# Side-chain swaps in a nanobody against an ABM domain-containing protein

The starting design is a nanobody that sits against a mostly helical patch of an ABM domain-containing protein from Bacillota. Every structure and binding outcome here is a computer prediction, not a measurement.

Target sequence: MVTIAVRYRLKPGKREELLKFVMDNVVNTRKEKGNISYDQYPSMENEQDMFVFECWETEDDVNRHNSAPHFLEFAMKRKPMLESYTSTRYESKVIRTHHGMPSWQDQDPNDTTFADLNLDKK

Starting nanobody: EVQLVESGGGLVQTGGSLRLSCTASGSISKFLGMGWYRQVPGTQYELVAGILNTGTTVYEDSVKGRFTISRDNAKNTLYLQMNSLKPEDTGMYYCAGFSRRGDDWSWGQGTQVTVSS

The predicted pose of the binder on its target:
């Protein structure tokens, strides 16, 4: 599994304009083969900062995404608005997934219930 | 490193046509995308038209049906055919291309387009 964290900063006053076209890329990226998740967030701390969190099955899926028309169109439209861009790529494994409400007291850290979510049978 | 040089700008009356050319110092086949960007006086620059390595094109809404982007890999040249020009199309036009995700961009120095009313 490949995980990508992207942090980029927009020029002042550009976030509203960017938000008009960001969702086309997000929605179409989620339809791509090998996309596990693709989420883009505006920063609560700074109107110029954006965060993207991506999970992909394989590096080949990421390479295909980087050539996808919806991504390339988004990249071309965003380019005039950028001040800075940082992308970090991780080789990753899911250790545990918790579902439901946040509760420390309701979860045993050694609980194998989520380990049985068909992950071991593949 | 690939260098990009624009040409074909000039003064034209409303309703006129211009063809911009962008000649590369090397192969343009390495670019995942190429495009034309413009800076209208008093504004930041914006995407006008793009063409992907797949041949797919993208256009700014205000130029759809009037402008046509094309590329000739054999001549290492990108074109922008601009028809039915309007005063709002006045600006400096830049050729650009990229070969990777992120900041691997090549830019030209620009060519001026002026549309008189």

Residues are numbered sequentially along each chain, without an antibody numbering scheme.

The binder's framework supplies much of the contact. Its Y37 hydrogen-bonds to the backbone of target M76 and rests against M76 and P80. Binder Y45 also meets P80, L47 meets M76 and K77, W107 meets K79, and Q44 reaches K11 and K14.

From CDR2, L52 lies on target P69 and L72, and V58 on E73. In CDR3, F98 covers target L72 and M76, while W105 covers M76 and K79. Binder D103 forms a salt bridge with K79. Binder R101 forms another with target E54, hydrogen-bonds to N66 and touches F71.

Each variant is built on the working design, the best so far, and compared with it.

## L32->R

Binder L32, in CDR1, only grazes target N66, S67 and L72. After L32->R, the binder is predicted to show a large loss in affinity, and the swap is dropped.

No reliable pose emerges, so the new contacts are unknown. A long, charged side chain may be hard to accommodate beside the target's hydrophobic L72.

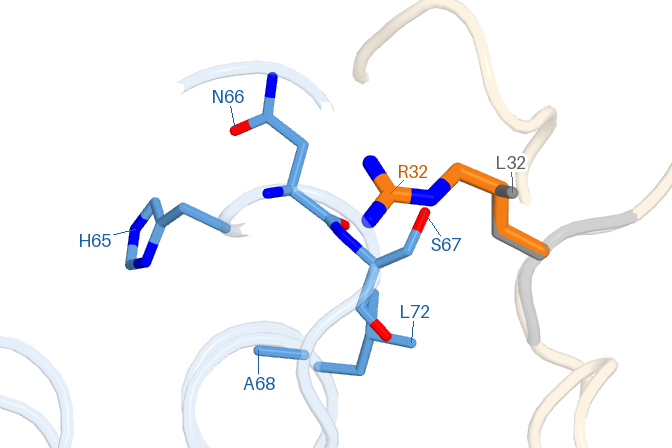
L32->R laid onto the earlier design's pose near target N66, S67 and L72, with the old side chain gray, the new one orange and target residues blue. Each close-up shows one of several predicted models, with close polar atoms joined by dashes; the text goes by what most predictions agree on, which may be fewer bonds.

## V58->L

Binder V58, in CDR2, rests on target E73. The V58->L variant is predicted to bind more tightly and becomes the working design.

Leucine keeps the E73 contact and also reaches target K77. Although both target residues are charged, their stems are hydrocarbon, and the longer leucine probably covers more of that surface.

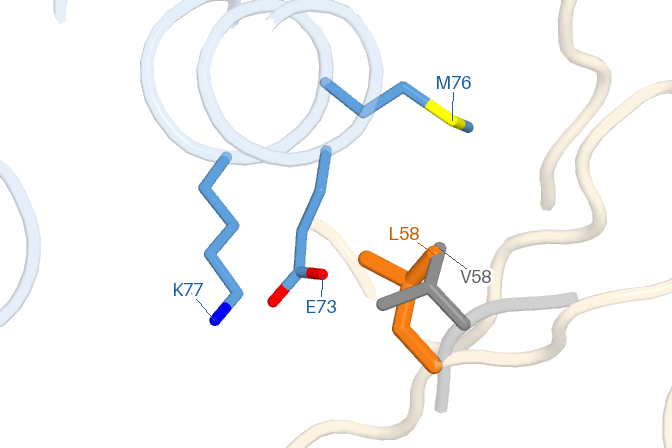
V58->L beside target E73, M76 and K77.

## L32->I + L52->Y

In the working design, binder L32 lies on target L72, and L52 on P69 and L72. Modelling has this variant binding much less tightly, so neither swap is kept.

I32 only brushes target N66 and L72. Y52 retains the old contacts, adds E73 and M76, and hydrogen-bonds to the E73 backbone. More contacts need not mean a better fit: the ring may be too bulky, or isoleucine's branching may suit position 32 poorly.

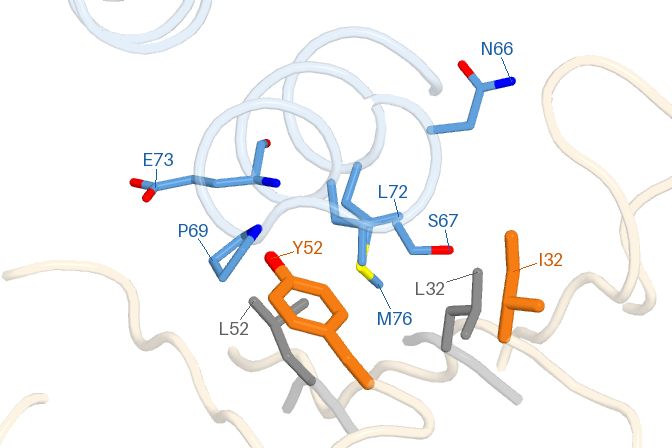
L32->I + L52->Y among target N66, P69, L72, E73 and M76.

## W105->F

Binder W105, in CDR3, lies across target M76 and K79. After W105->F, the computed affinity falls sharply, and tryptophan stays.

The variant has no dependable pose. With these neighbours, the broad tryptophan ring may supply coverage of the methionine and the lysine stem that a smaller ring cannot match.

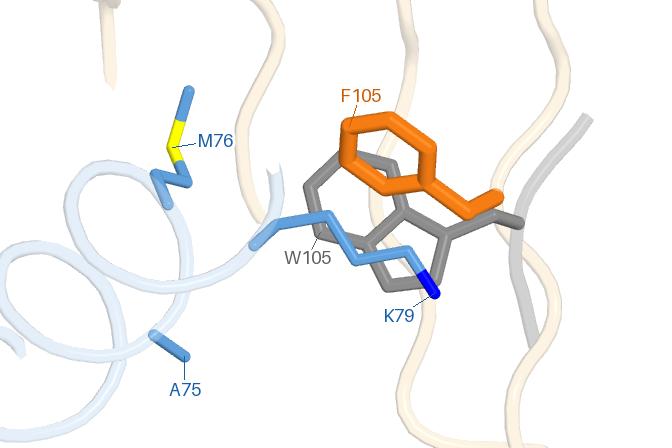
W105->F near target A75, M76 and K79.

## R101->H + W105->Y

Binder R101 now touches target N66 and sits close to the like-charged R89, while W105 covers M76 and K79. The variant is expected to bind less tightly than the working design and is set aside.

H101 makes no stable contact, and Y105 holds target K79 but loses M76. Any relief of charge repulsion seems outweighed by lost packing, though either swap could be responsible.

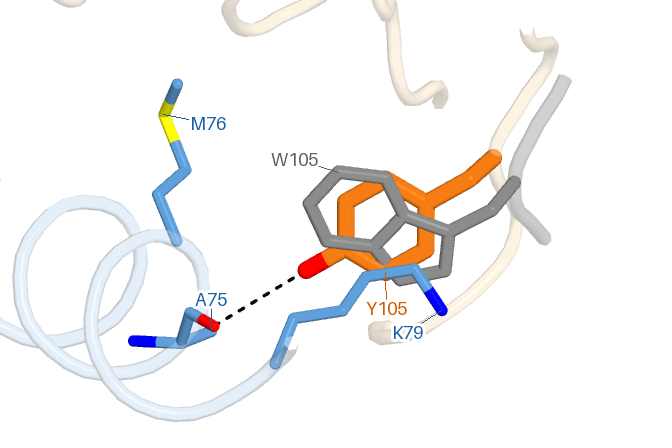
W105->Y near target A75, M76 and K79.

## G33->A + L58->E

Binder G33, in CDR1, skims target M76, and L58 lies on E73 and K77. This pair is predicted to bind far less tightly and is not carried forward.

A33 contacts target L72 and M76. E58 gains a salt bridge with K77 but brings its negative charge close to E73. The pose shifts, and binder F98 loses M76. Repulsion from E73 is a plausible cause, though the glutamate is not tested alone.

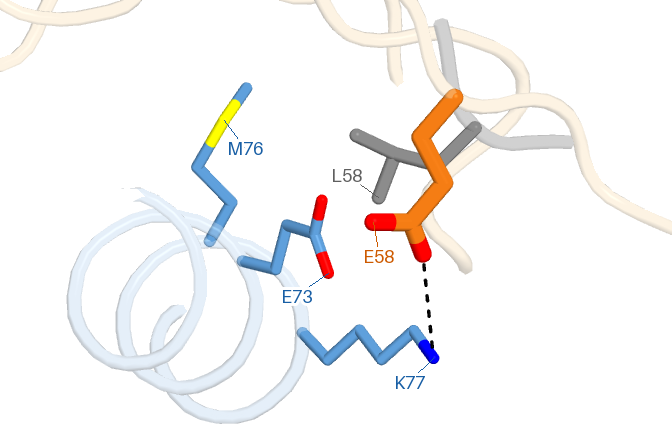
L58->E beside target E73, M76 and K77.

## M34->F + W105->I

Binder M34, in CDR1, makes only glancing contact with target M76, while W105 lies against M76 and K79. After both swaps, the modelled affinity drops steeply, and both are discarded.

No trustworthy pose is found. Isoleucine lacks a flat aromatic face, and phenylalanine at 34 could disturb the nanobody's own packing, but these remain guesses.

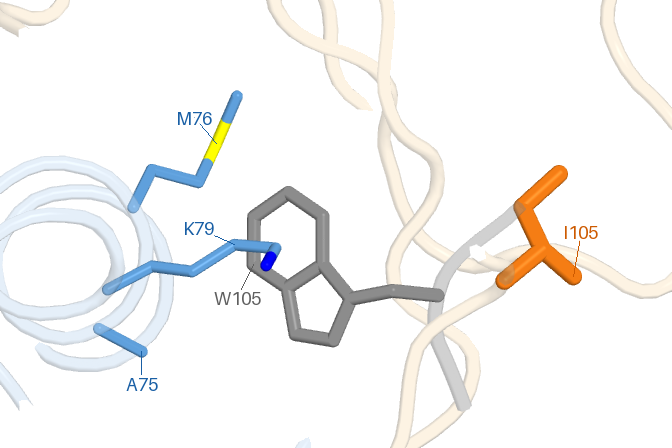
W105->I near target A75, M76 and K79.

## G102->P

Binder G102, in CDR3, has no lasting contact with the target. The G102->P variant is predicted to bind about as tightly as the working design, which stays unchanged.

Proline makes no stable contact either, and binder R101 loses its packing on target N66. The loop apparently tolerates a more rigid backbone without profiting from it here.

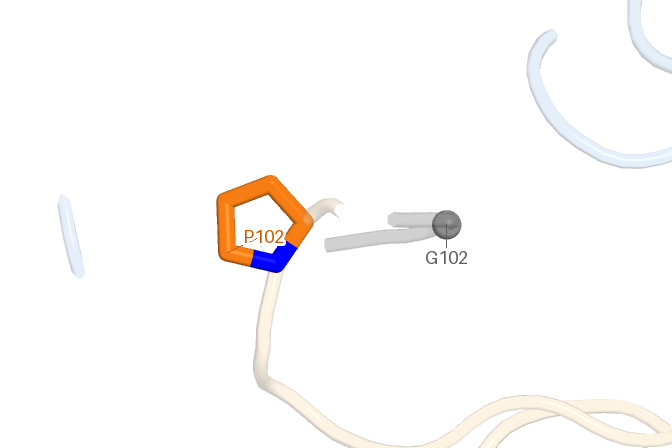
G102->P, with the old binder laid onto the new pose and no target residue near enough to draw.

## T54->N

Binder T54, in CDR2, makes no consistent contact with the target. In the prediction, T54->N binds more tightly, and it joins L58 in the working design.

Binder N54 just brushes target P69, too little to explain the gain. An effect on the loop's shape is possible.

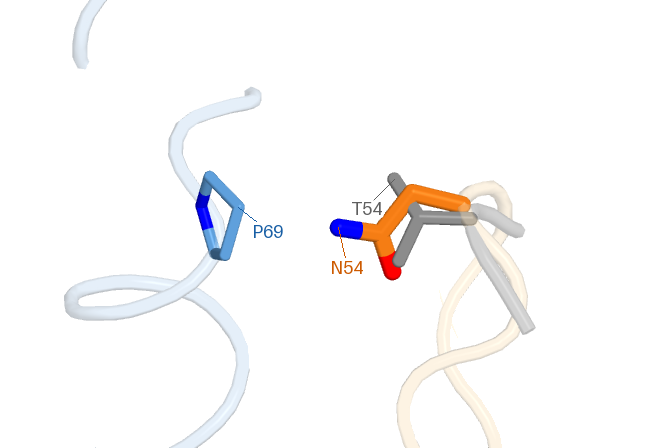
T54->N near target P69.

## G102->P + W105->F

Binder G102 is still clear of the target, and W105 still covers target M76 and K79. After this pair of swaps, the binder is expected to lose much of its affinity, so neither is adopted.

P102 now lies on target F71 and A75, but F105 holds only K79, and binder L58 loses a contact it had with M76. Since proline alone was neutral earlier, suspicion falls on the smaller ring.

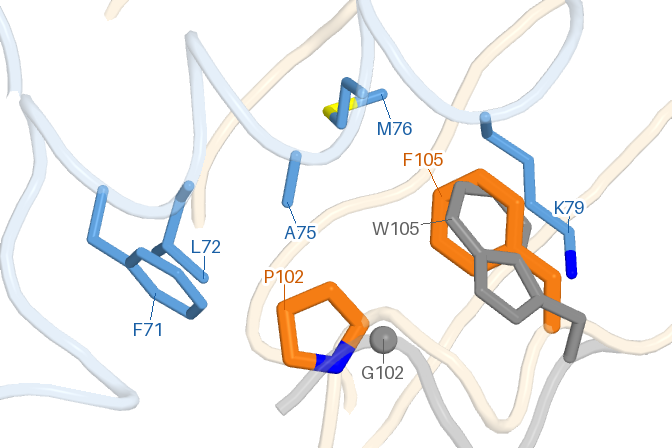
G102->P + W105->F among target F71, L72, A75, M76 and K79.

## W105->F with N54 in place

Here binder W105, lying on target M76 and K79, is swapped alone. The variant is computed to bind much less tightly, and the working design stands.

Again F105 touches only K79, and binder L58 loses M76. A new contact between binder L32 and target S67 does not compensate. The ring swap is enough to cause a large loss in this setting, probably by leaving M76 less well covered.

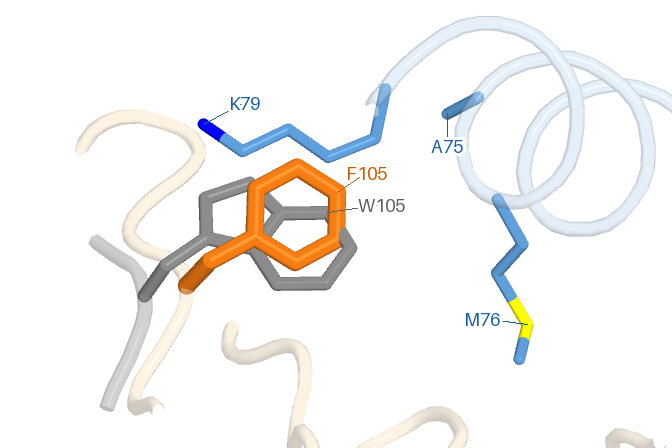
W105->F beside target A75, M76 and K79.

## G33->A + G102->P

Binder G33 grazes target M76, while G102 has no firm contact. This variant is predicted to bind more tightly, and both swaps enter the working design.

A33 sets its methyl group against M76, and P102 lightly touches target Y85. Binder F98 trades M76 for F71, W105 gains A75, and L32 gains S67. Replacing two glycines may steady the loops while alanine fills a small gap. Proline's earlier neutrality points toward alanine, but the two could be cooperating.

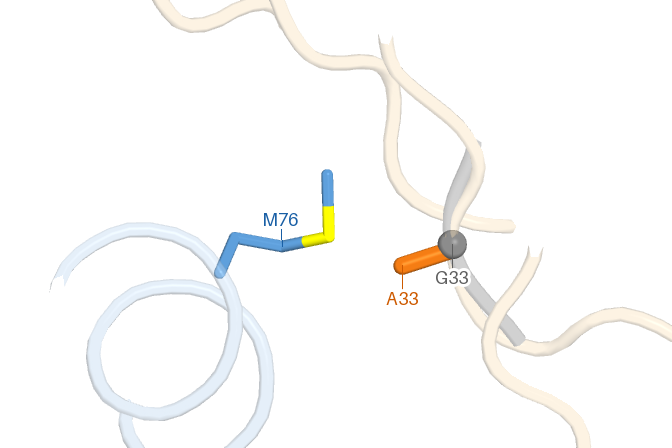
G33->A beside target M76.

## F98->V + R101->S

Binder F98 now rests on target F71 and L72, and R101 touches and hydrogen-bonds to N66. After both swaps, the predicted affinity is about level with the working design, which is retained.

V98 only skims target L72 and M76, and S101 skims N66. Meanwhile, binder P102 gains F71 and D103 gains Y85. These neighbours may make up for the lost contacts, suggesting that neither large side chain is essential here.

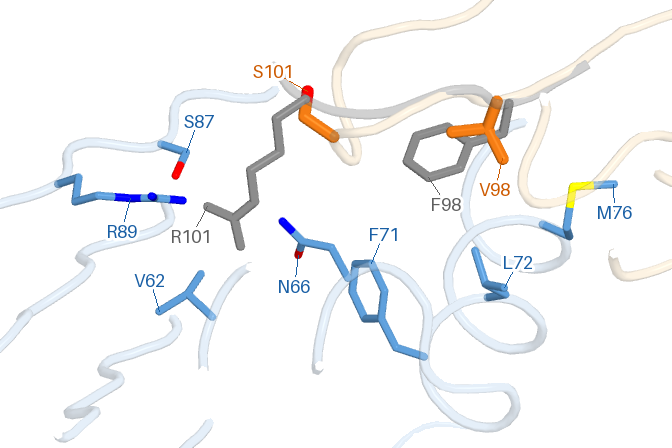
F98->V + R101->S near target N66, F71, L72, M76 and R89.

## L32->M + P102->G

Binder L32 lies on target S67 and L72, and P102 brushes Y85. The variant is modelled as binding about as tightly as the working design, so the swaps are not kept.

Both new residues reproduce the old contacts, and binder F98 gains target A75. Flexible, hydrophobic methionine seems a fair substitute for leucine, and proline appears dispensable in this combination.

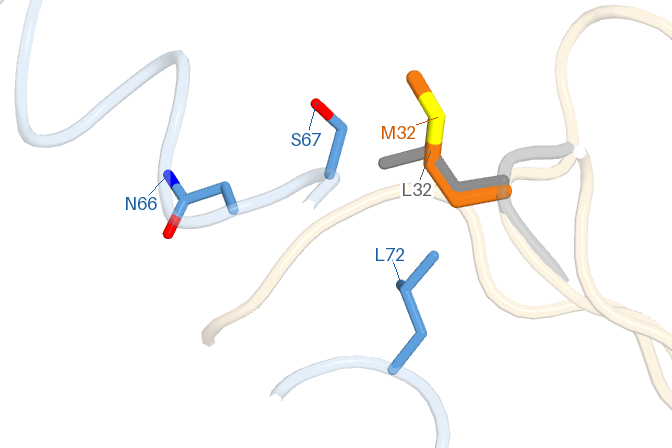
L32->M near target N66, S67 and L72.

## F98->L + W105->F

Binder F98 sits on target F71 and L72, while W105 spans A75, M76 and K79. This pair is predicted to bind more tightly and becomes the working design.

L98 lightly touches target L72, A75 and M76, and F105 now holds both M76 and K79. Binder P102 gains N66 and F71, and D103 gains Y85. Two smaller side chains may let CDR3 settle closer to the target. The earlier W105->F variants lacked both L98 and A33, so phenylalanine's value seems to depend on its surroundings.

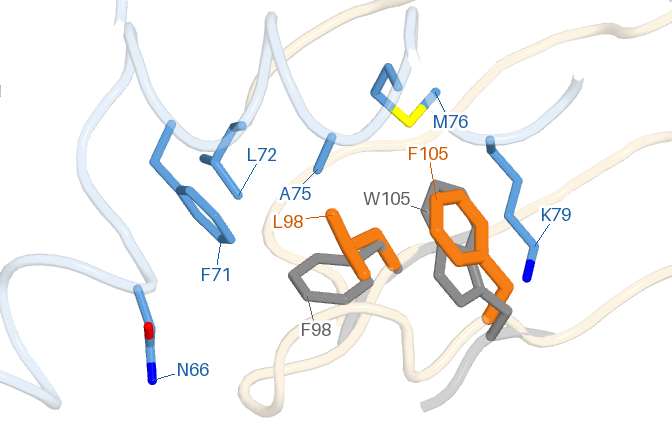
F98->L + W105->F among target F71, L72, A75, M76 and K79.

## P102->Y + F105->N

Binder P102 contacts target N66, F71 and Y85, and F105 covers M76 and K79. After these swaps, the binder shows a large predicted loss in affinity, and both are rejected.

Y102 finds no stable contact, and N105 only grazes K79. Binder Y45 loses a hydrogen bond to the K79 backbone, L32 loses S67, and D103 loses Y85. Binder Q44, A96 and L98 gain target K14, K79 and A75, respectively, but that evidently falls short. Polar asparagine is probably a poor cover for M76, and tyrosine may not fit where proline did.

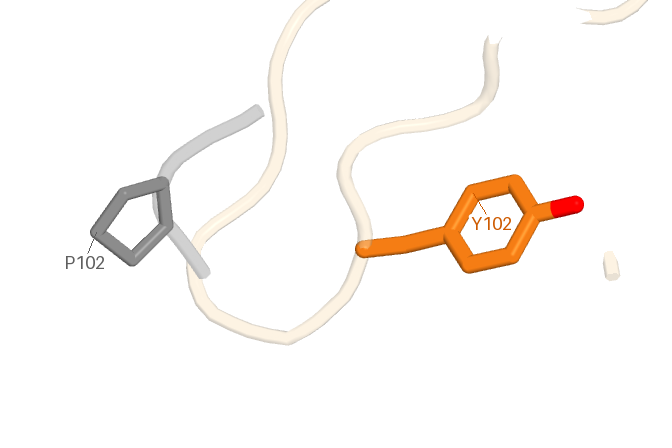
P102->Y, with the old binder laid onto the new pose and no target residue within drawing range.

## L52->Y + L58->H

Binder L52 rests on target P69 and L72, and L58 on E73. The variant is expected to bind far less tightly, so both leucines stay.

Y52 trades P69 for E73. H58 hydrogen-bonds to E73 and touches K77, and binder A33 gains L72, but Y45 loses its bond to the target's K79 backbone. The two rings may crowd the helix. Both variants with Y52 fare badly, although neither isolates it.

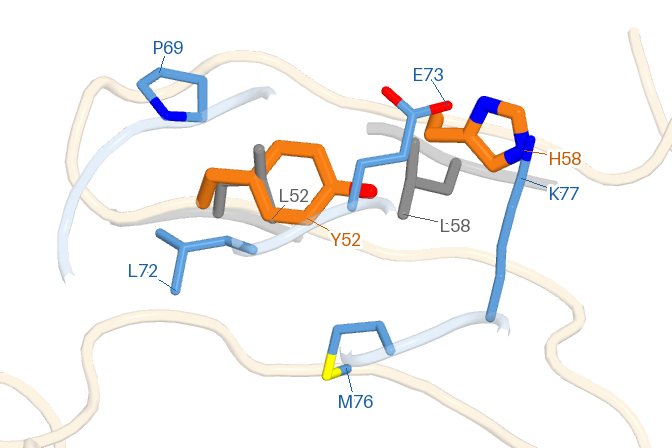
L52->Y + L58->H among target P69, L72, E73 and K77.

## D103->M + F105->A

Binder D103 forms a salt bridge with target K79 and touches Y85, while F105 lies on M76 and K79. Predicted binding is much weaker for this variant, and it is dropped.

No credible pose results. Removing both the charge partner and the aromatic cover of K79 probably undermines this part of the interface, though their shares cannot be separated.

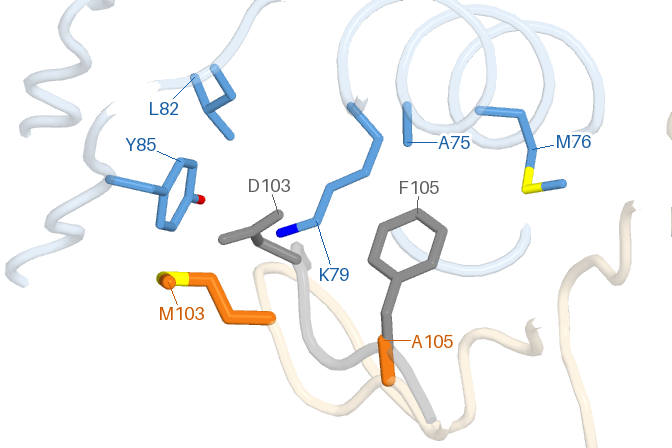
D103->M + F105->A laid onto the earlier design's pose near target M76, K79, L82 and Y85.

## What the target wants from a binder

The best design carries G33->A + T54->N + V58->L + F98->L + G102->P + W105->F. It is predicted to bind far more tightly than the start, with a confidently modelled interface.

Final nanobody: EVQLVESGGGLVQTGGSLRLSCTASGSISKFLAMGWYRQVPGTQYELVAGILNNGTTLYEDSVKGRFTISRDNAKNTLYLQMNSLKPEDTGMYYCAGLSRRPDDFSWGQGTQVTVSS

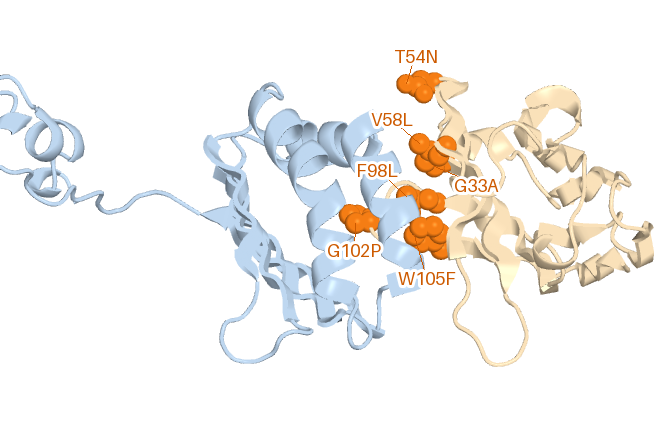
The whole final complex, with the target pale blue, the binder pale orange and side chains that differ from the start as orange spheres.

The predictions favor close hydrophobic coverage of target M76, supplied by binder A33, Y37, L47 and F105. Target K79 takes a salt bridge from binder D103 and packing from F105 and W107. Binder Y37 and Y45 rest on P80 and hydrogen-bond to the backbones of M76 and K79, respectively. These framework contacts were never varied, so their importance is inferred from the structure.

Along the rest of the site, the predictions favor medium aliphatic side chains: leucine or methionine at binder 32 against target S67 and L72, leucine at 52 against P69 and L72, and leucine at 58 against E73. Asparagine at binder 54 helps for reasons the contacts leave unclear. Binder P102 fits against target N66, F71 and Y85, while positions 98 and 101 seem tolerant of smaller residues.

Binder position 105 does best with an aromatic ring that reaches both M76 and K79: tryptophan in the earlier designs, or phenylalanine alongside L98, A33 and P102. The predictions argue against arginine at 32 and, less directly because they came in pairs, against non-aromatic residues at 105, tyrosine at 52 or 102, and glutamate or histidine at 58. An added hydrogen bond or salt bridge does not by itself secure tighter predicted binding to this surface.